Side-chain substitutions in a nanobody against a HotDog ACOT-type domain-containing protein

The target was a HotDog ACOT-type domain-containing protein, or possibly one domain of it: MWWDSRRVSARSIVREMSEPRSSEPVVLLNEVFPGDTNALDTLFGGRLMSIMDTAAGMAASQFAHNEFVTVSVDALKFKRPAYQGDVIRTIATVVWTSRRTVGVLVRSCRMTRSNWDPEEICSGFFFMVAIDDSMRPVEVPQFNPTSEEQKELWNSAQRARDAMR

The starting nanobody, numbered sequentially rather than by an antibody scheme, was: EVQLVESGGGLVQPGRSLTLSCAASGFTFSPYRMGWYRQAPGKQRELVAAILVWLIYYADSVKGRFTISRDNAKNSIYLQMNSLRPEDTALYYCAATKLGIMDDEEYWGQGTQVTVSS

Predicted structure:
């Protein structure tokens, strides 16, 4: 009989989200405009955090089919300022998961228009909780580190989370 | 620690409007999901509206009639309730949920009564 459950079609879309879609890094390029800088022509830390958070959210969304919210930024290291006219390259990589949370390593570099040699300015771990339409945490696919580098990054994210306690 | 104080409840006629306010204090750096729940006599408490960063949720029963908003300068959230109906009669609670990496922490106000009646 074709008195089929209305749950089947809606649940089919949701169930396919249990598998990770992609853990490939997300790369953003941004210019530092005059409105992004203080009186010393250095990039506002808040603007840089916004850029990095955007990249982290994209990496999490690429990995799992959910809305995400950043609940913690840990092991944040400000290494160098960036200046008006610089290009900021931000790379966000999923490196860690828990049941409902994705840990994203985010690294930003500055480059000048005349010299594209990247110089790291900031790095940190962004922990992003997956949520449903009611803003309740939901489970995410699990990232499985396979290379030694991935295992080291997983452990670094784990230590960053634990140091917050 | 986190404290939530509601105000703005009262007795109103059907079709009228009411604004609930919730003043919050004691927040940490983590994001909080702020929301309004209601509990009518003999019923389960239900989520009415919530706000998290930019995200806004409404229960189907209140969509188009209720509006949640936040004022970060006053550390407050509001619930504008328009076109009130008798079935909106309930004790309304402000709630804050601190989302954590592993676990949540929930905080509740004492509630403010809304009565919609001729």
């Amino acid at each position: 009989m074709w008195w089929d459950s209305r749950r089947v079609s809606a649940r089919s879309i949701v169930r396919e989200m249990s598998e990770p879609r992609s853990s490939e890094p997300v790369v953003l390029l941004n210019e530092v405009f005059p409105g992004d800088t203080n009186a010393l022509d250095t990039l506002f830390g808040g603007r840089l955090m916004s850029i990095m958070d955007t990249a982290a959210g994209m990496a999490a969304s690429q990995f799992a089919h959910n809305e995400f919210v950043t609940v913690s930024v840990d092991a944040l290291k400000f290494k160098r300022p960036a200046y008006q006219g610089d290009v900021i390259r931000t790379i966000a990589t999923v490196v860690w998961t828990s049941r409902r949370t994705v840990g994203v390593l985010v690294r930003s570099c500055r480059m000048t228009r005349s010299n594209w040699d990247p110089e790291e300015i900031c790095s940190g771990f962004f922990f992003m909780v997956a949520i449903d339409d009611s803003m309740r945490p939901v489970e995410v696919p699990q990232f499985n580190p396979t290379s030694e580098e991935q295992k080291e990054l997983w452990n670094s994210a784990q230590r960053a989370r634990d140091a917050m306690r | 620690e986190v404290q939530l104080v509601e105000s703005g409840g009262g007795l109103v006629q059907p079709g009228r409007s009411l604004t609930l306010s919730c003043a919050a204090s004691g927040f940490t750096f983590s994001p909080y999901r702020m929301g309004w729940y209601r509990q009518a006599p003999g019923k389960q408490r239900e989520l009415v509206a919530a706000i998290l960063v930019w995200l806004i949720y409404y229960a189907d029963s209140v969509k188009g009639r209720f509006t949640i908003s936040r004022d970060n300068a006053k550390n407050s959230i509001y619930l504008q309730m328009n076109s009130l109906r008798p079935e909106d009669t309930a004790l309304y609670y402000c709630a804050a949920t601190k989302l954590g990496i592993m676990d949540d922490e929930e905080y509740w106000g004492q509630g403010t009564q809304v009565t919609v009646s001729s």

All structures and changes in binding were computed by a predictive model, and none was measured in the laboratory.

1. The first candidate made p.Arg33Lys+p.Ile101Leu in the starting nanobody, the initial reference. Arg33 in CDR1 lay against target Met135 and hydrogen-bonded to its backbone, while Ile101 in CDR3 nestled among target Ser72, Trp96, Thr101, Phe127 and Arg161. Predicted binding was far weaker. No reliable complex emerged, so although both substitutions were chemically conservative, the loss could not be traced to either.

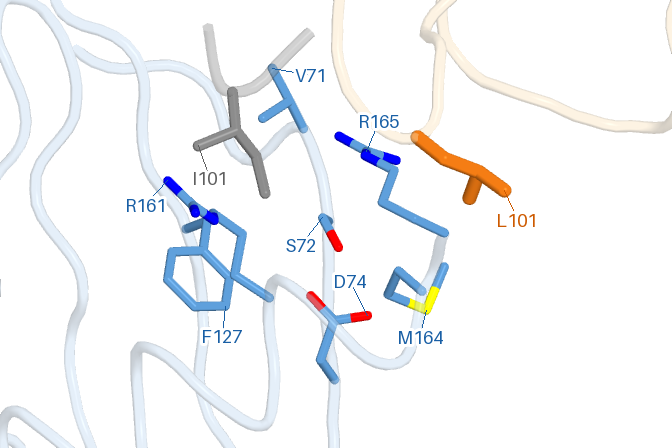
The p.Ile101Leu variant laid onto the reference pose, with the old side chain gray, the new one orange, and target residues including Phe127 and Arg161 blue. These views use one predicted model apiece and draw its polar contacts as dashes; the description keeps to bonds found in a majority of the models.

2. The substitution p.Met102Asp replaced a CDR3 methionine that rested on target Ser98. Predicted affinity rose, and this candidate became the reference. Asp102 hydrogen-bonded to target Ser98 and formed a salt bridge with target Arg161, while binder Ile101 gained a backbone hydrogen bond to target Arg100. A carboxylate probably suited this polar, positively charged patch better than a hydrophobic side chain.

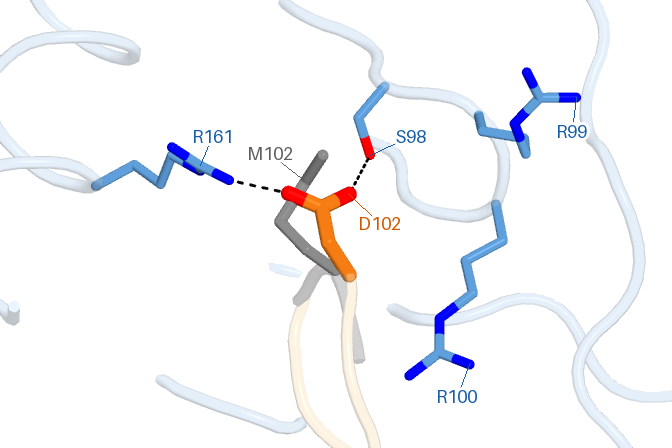
The p.Met102Asp site with target Ser98, Arg99, Arg100 and Arg161.

3. In p.Leu52Met+p.Asp104Tyr, the original CDR2 leucine had contacted target Val69 and Met135, and the CDR3 aspartate had formed a salt bridge with target Arg100. The candidate was far inferior by the score and could not be placed reliably on the target. Losing the charge pair was a plausible cause, though this comparison did not separate the substitutions.

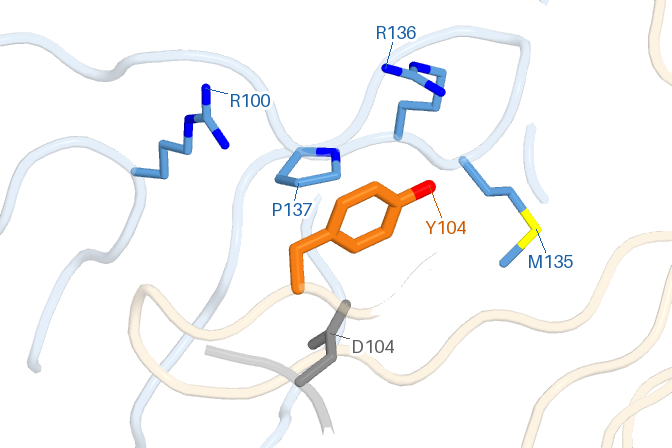
The p.Asp104Tyr site with target Arg100, Arg136 and Pro137.

4. In CDR1, p.Pro31Asn replaced a proline that only grazed target Thr70. Predicted binding was essentially unchanged, and the reference was retained. Asn31 made no lasting contact with the target, suggesting that this peripheral position contributed little.

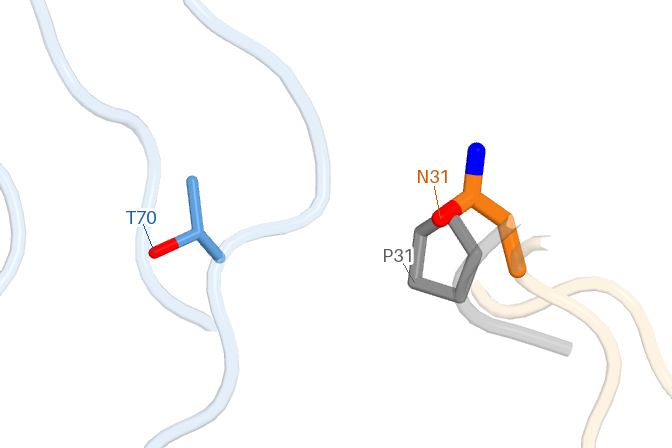
The p.Pro31Asn site beside target Thr70.

5. The pair p.Leu55Asp+p.Leu99Thr replaced a CDR2 leucine that brushed target Glu67, Ile131 and Met135, and a CDR3 leucine that leaned on target Pro137. Predicted affinity fell sharply, and the model gave no dependable complex. Asp55 may have been repelled by target Glu67, or the smaller, polar Thr99 may have covered the proline poorly.

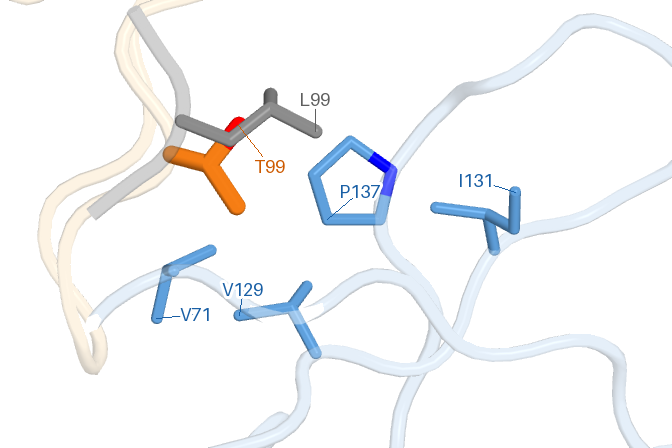
The p.Leu99Thr site with target Val71, Val129, Ile131 and Pro137.

6. This candidate carried p.Arg33Gly+p.Gly100Asn. Binder Arg33 had engaged target Met135, and Gly100 in CDR3 had made a backbone hydrogen bond to target Arg100. The candidate was predicted to bind much more weakly. Its placement was too uncertain to interpret, but removing the arginine side chain and crowding the glycine's position were both possible causes.

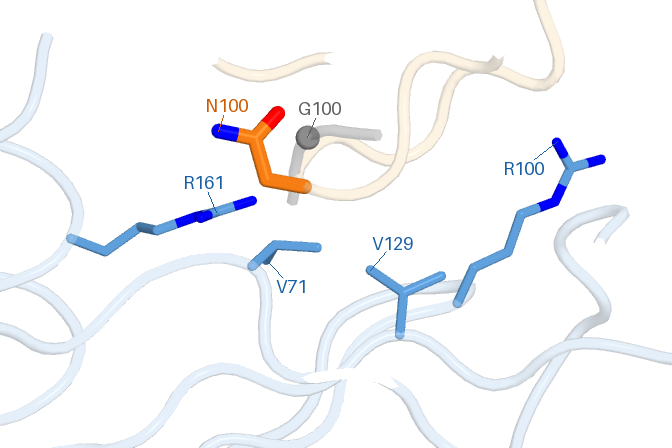
The p.Gly100Asn site with target Val71, Arg100, Val129 and Arg161.

7. The substitutions p.Leu52Met+p.Ile101Val altered the leucine against target Val69 and Met135 and the isoleucine against target Trp96, Thr101, Phe127 and Arg161. Predicted affinity held about level, so neither was adopted. Both new residues kept those partners, and binder Ala50 came against target Met135. These similar hydrophobic side chains appeared to be tolerated, which made p.Asp104Tyr the likelier source of the loss in candidate 3.

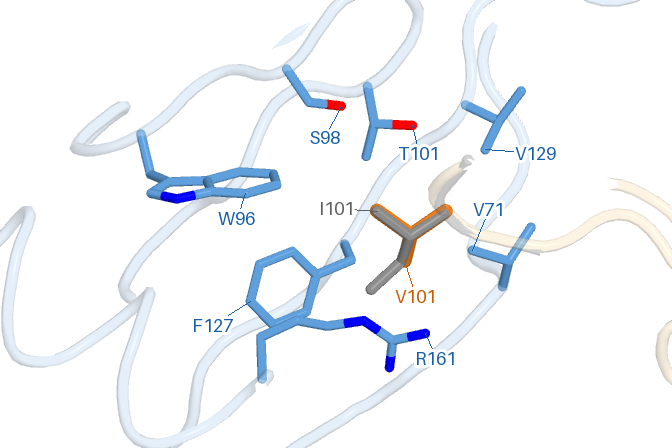
The p.Ile101Val site with target Trp96, Thr101, Phe127 and Arg161.

8. In p.Pro31Asn+p.Trp54Arg, the proline skimming target Thr70 was replaced together with a CDR2 tryptophan that had no consistent target partner. Predicted binding was stronger, and both substitutions entered the reference. Neither new residue held a stable contact with the target, so the contacts did not explain the gain. Because p.Pro31Asn alone had been neutral, Arg54 was probably responsible, by itself or in combination with Asn31.

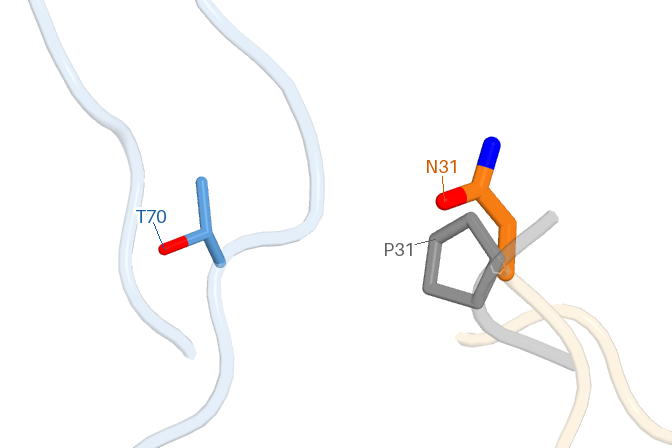
The p.Pro31Asn site in candidate 8, with target Thr70.

9. The single substitution p.Ile101Leu moved the branch point of the side chain seated against target Trp96, Thr101, Phe127 and Arg161. Predicted affinity fell. Leu101 kept target Phe127 and Arg161 and reached Val71, but no longer lay against Trp96 or Thr101, and its backbone hydrogen bond to target Arg100 disappeared. Since the two residues are isomers, shape seemed to matter as well as hydrophobicity.

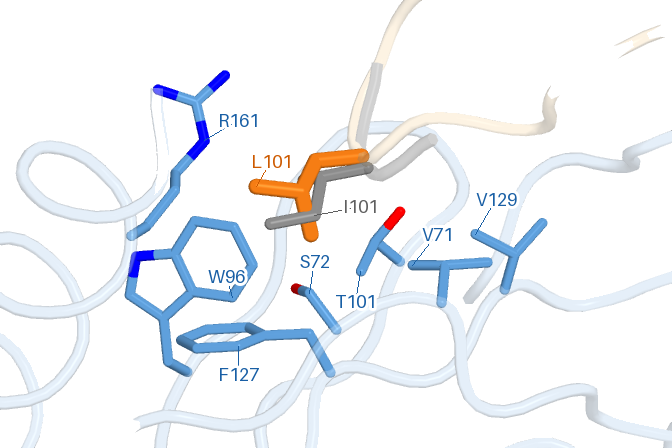
The p.Ile101Leu site with target Val71, Trp96, Phe127 and Arg161.

10. In CDR2, p.Ile56Tyr enlarged a residue in marginal contact with target Met135. The candidate was comparable by the score and was not carried forward. Tyr56 likewise only brushed that methionine, so the ring apparently added little. Binder Asp102 lost its hydrogen bond to target Ser98 without evident cost.

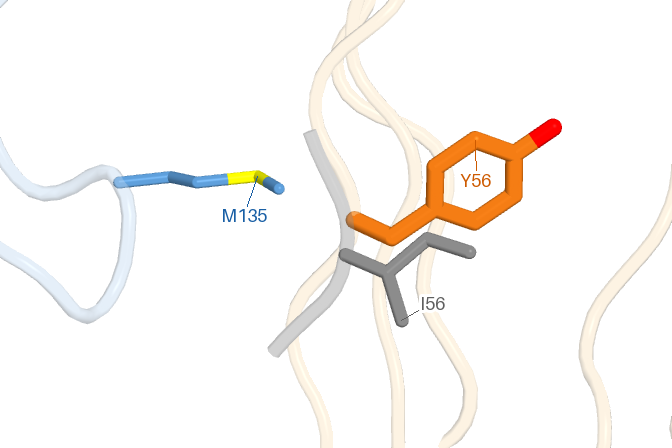
The p.Ile56Tyr site beside target Met135.

11. The pair p.Phe29Val+p.Leu55Arg changed a CDR1 phenylalanine without persistent target contacts and the leucine at the fringe of target Glu67, Ile131 and Met135. The candidate was predicted to bind more tightly and became the reference. Arg55 formed a salt bridge with target Glu67, hydrogen-bonded to the backbone of target Phe68 and lay along Ile131 and Met135. Val29 made no regular contact, and binder Arg33 now sat near the like charge of target Arg136. The long, positive Arg55 offered the likeliest explanation for the gain, although it was not tested alone.

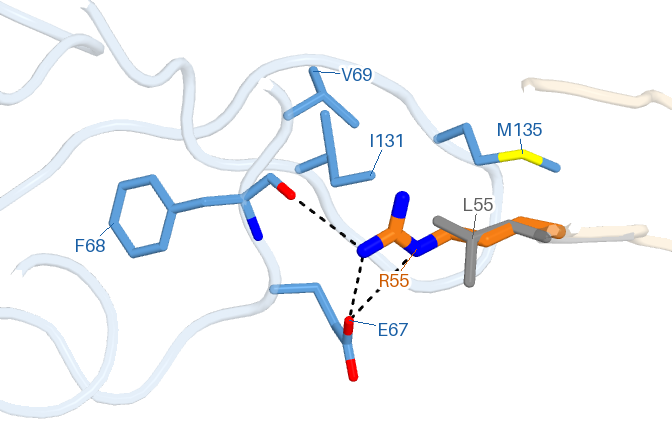
The p.Leu55Arg site with target Glu67, Phe68, Ile131 and Met135.

12. The substitutions p.Asp102Trp+p.Asp103Glu changed neighboring CDR3 residues. Asp102 had bonded to target Ser98 and Arg161, and Asp103 had made a backbone hydrogen bond to target Arg100. Predicted binding was much weaker. Trp102 lay against target Trp96, Ser98 and Arg161 without the former hydrogen bond or salt bridge. Glu103 preserved its backbone bond to target Arg100, whereas binder Ile101 lost its own. The added packing probably could not replace the carboxylate at 102, though a cost from Glu103 was not excluded.

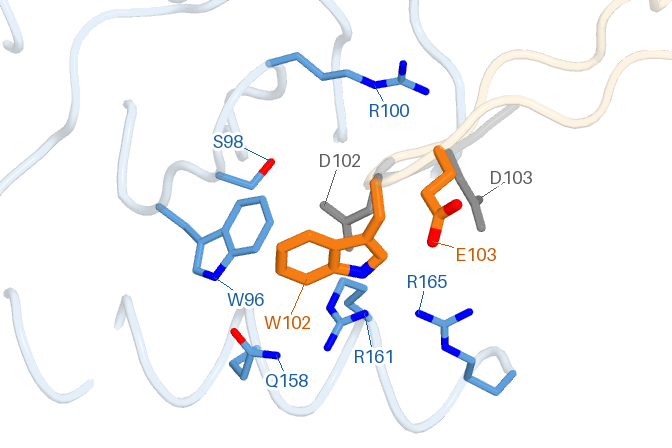
The p.Asp102Trp+p.Asp103Glu sites with target Trp96, Ser98, Arg100 and Arg161.

13. This candidate carried p.Arg55Lys+p.Ile101Met. Arg55 had bonded to target Glu67 and Phe68, and Ile101 had occupied the pocket of target Trp96, Thr101, Phe127, Arg161 and Met164. Predicted affinity declined. Lys55 retained the salt bridge but lost target Phe68 and Ile131. Met101 kept its pocket partners except Met164, and binder Asp102 lost its hydrogen bond to target Ser98. Either substitution could have loosened the fit despite preserving charge or hydrophobicity.

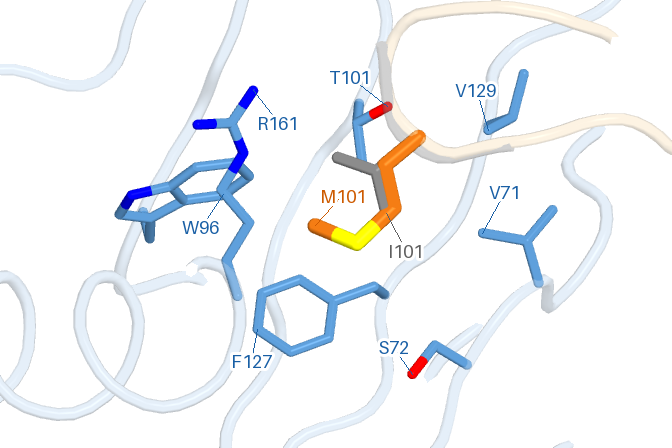
The p.Ile101Met site with target Trp96, Thr101, Phe127 and Arg161.

14. With p.Ile101Asn, a polar amide replaced the isoleucine in the pocket lined by target Trp96, Phe127 and Met164. Predicted affinity fell steeply. Asn101 kept the backbone hydrogen bonds to target Arg100 and Thr101 but packed only against Arg161. Binder Arg33 also moved clear of target Arg136. The backbone bonds evidently could not compensate for the lost hydrophobic packing.

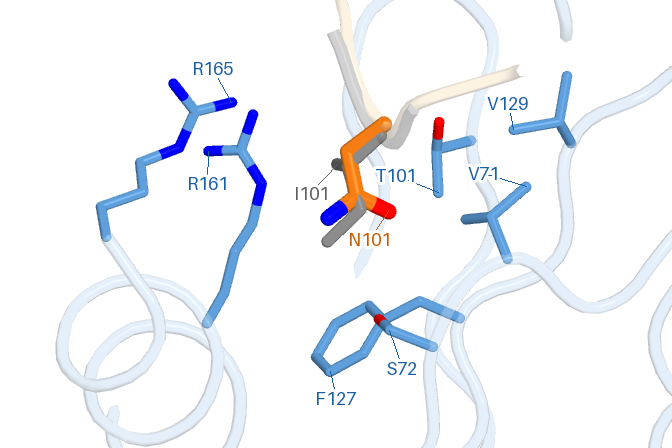
The p.Ile101Asn site with target Val71, Thr101, Phe127 and Arg161.

15. The pair p.Ile101Leu+p.Asp104Gly changed the same pocket isoleucine and the aspartate paired with target Arg100. By the score, the candidate was far inferior. Leu101 had no sustained target contact, Gly104 scarcely reached target Arg100, and binder Gly100 and Asp103 lost their backbone hydrogen bonds to that arginine. Altering both anchors seemed to release much of CDR3.

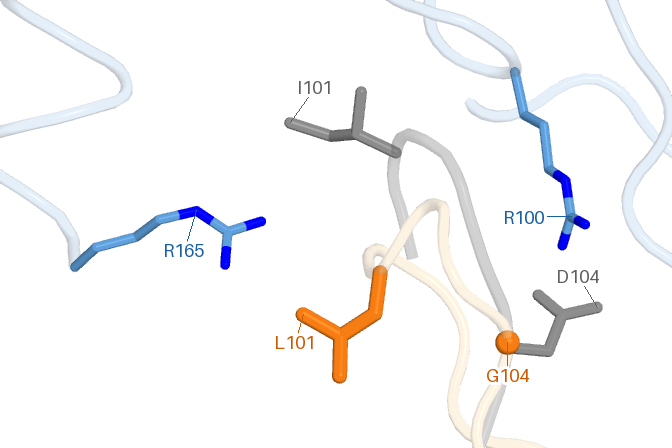
The p.Ile101Leu+p.Asp104Gly sites with target Arg100 and Arg165, the reference binder laid onto the new pose.

16. In p.Arg55Tyr+p.Ile101Leu, the arginine bonded to target Glu67 and Phe68 was replaced along with the isoleucine against target Trp96 and Phe127. The candidate was predicted to bind far more weakly. Tyr55 hydrogen-bonded to target Glu67 and contacted Val69, Ile131 and Met135, but lacked the salt bridge and the Phe68 bond. Leu101 traded packing against target Trp96, Thr101 and Met164 for Val71. Elsewhere, binder Ala50 met target Met135, binder Asp102 gained a backbone hydrogen bond to target Arg99, and binder Arg33 left target Arg136. These adjustments apparently did not offset the losses.

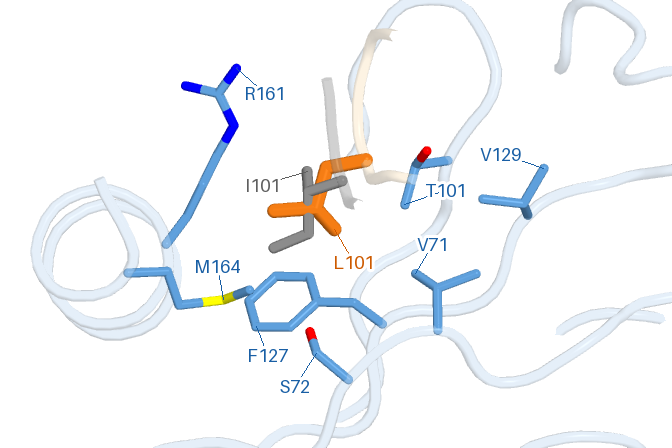
The p.Ile101Leu site in candidate 16, with target Val71, Phe127 and Met164.

17. The substitution p.Ile101Leu was made alone in the current reference, where the isoleucine touched target Trp96, Thr101, Phe127, Arg161 and Met164. Predicted binding was weaker. Leu101 again settled against target Val71, Phe127 and Arg161 and lost the backbone bond to target Arg100. The decline was smaller than in candidates 15 and 16, implying that p.Asp104Gly and p.Arg55Tyr had each added a cost alongside this leucine.

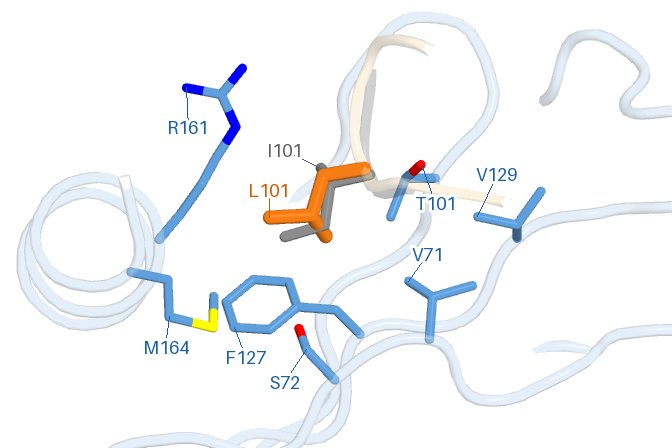
The p.Ile101Leu site in candidate 17, with target Val71, Phe127 and Arg161.

18. The substitutions p.Leu99Lys+p.Ile101Glu put charged side chains at two CDR3 positions. Binder Leu99 had rested on target Pro137, and binder Ile101 had sat among target Trp96, Thr101, Phe127, Arg161 and Met164. Predicted affinity fell far below that of the reference, which was retained. The modelled complex was too uncertain for new contacts to be assigned. A carboxylate probably suited the largely nonpolar pocket poorly, even with target Arg161 nearby, although Lys99 may also have contributed to the loss.

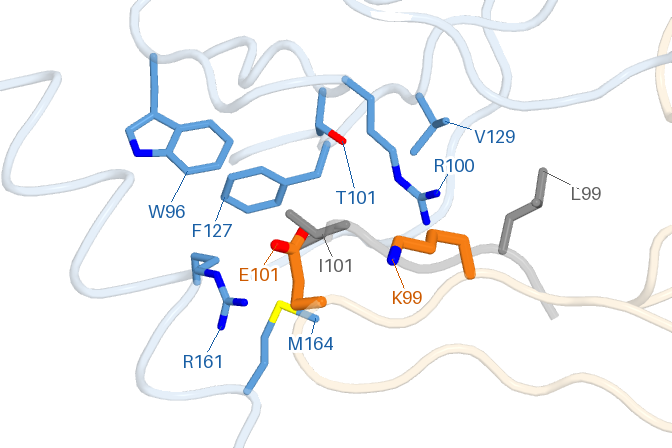
The p.Leu99Lys+p.Ile101Glu variant laid onto the reference pose, with target Trp96, Phe127, Arg161 and Met164.

Candidate 11 was the best overall, with a confidently modelled interface and far stronger predicted binding than the start. It carried p.Phe29Val+p.Pro31Asn+p.Trp54Arg+p.Leu55Arg+p.Met102Asp, giving the sequence: EVQLVESGGGLVQPGRSLTLSCAASGFTVSNYRMGWYRQAPGKQRELVAAILVRRIYYADSVKGRFTISRDNAKNSIYLQMNSLRPEDTALYYCAATKLGIDDDEEYWGQGTQVTVSS

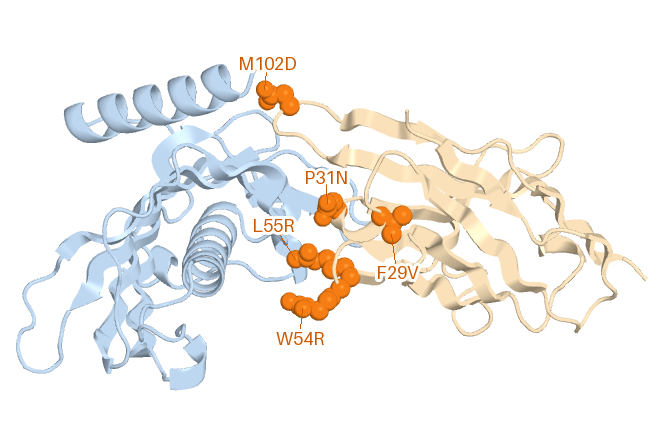
The whole final complex, with the target pale blue, the binder pale orange and side chains that differ from the start as orange spheres.

Against this target, the predictions favored a CDR3 with a hydrophobic anchor followed by acidic residues. Binder position 101 was best served by a nonpolar, beta-branched side chain against target Trp96 and Phe127: isoleucine, or valine in the one pairing tested. Asp102 and Asp104 complemented target Arg161 and Arg100, respectively, while binder positions 100, 101 and 103 supplied backbone hydrogen bonds and Leu99 covered target Pro137.

Outside CDR3, the predictions favored designs with arginine at binder position 55, where it could reach both target Glu67 and the Phe68 backbone. Binder Arg33 and a hydrophobic residue at 52 engaged target Met135, with binder Tyr57 and framework Leu47 resting on the flanking Ser134 and Arg136. Binder Arg54 appeared helpful without a direct contact, whereas the changes tried alone at 31 and 56 mattered little.

The predictions argued most directly against leucine or asparagine at binder position 101. Less certainly, because the evidence came from paired substitutions, they disfavored placing glutamate there, removing the acids at 102 and 104, or replacing Arg33, Arg55, Leu99 or Gly100.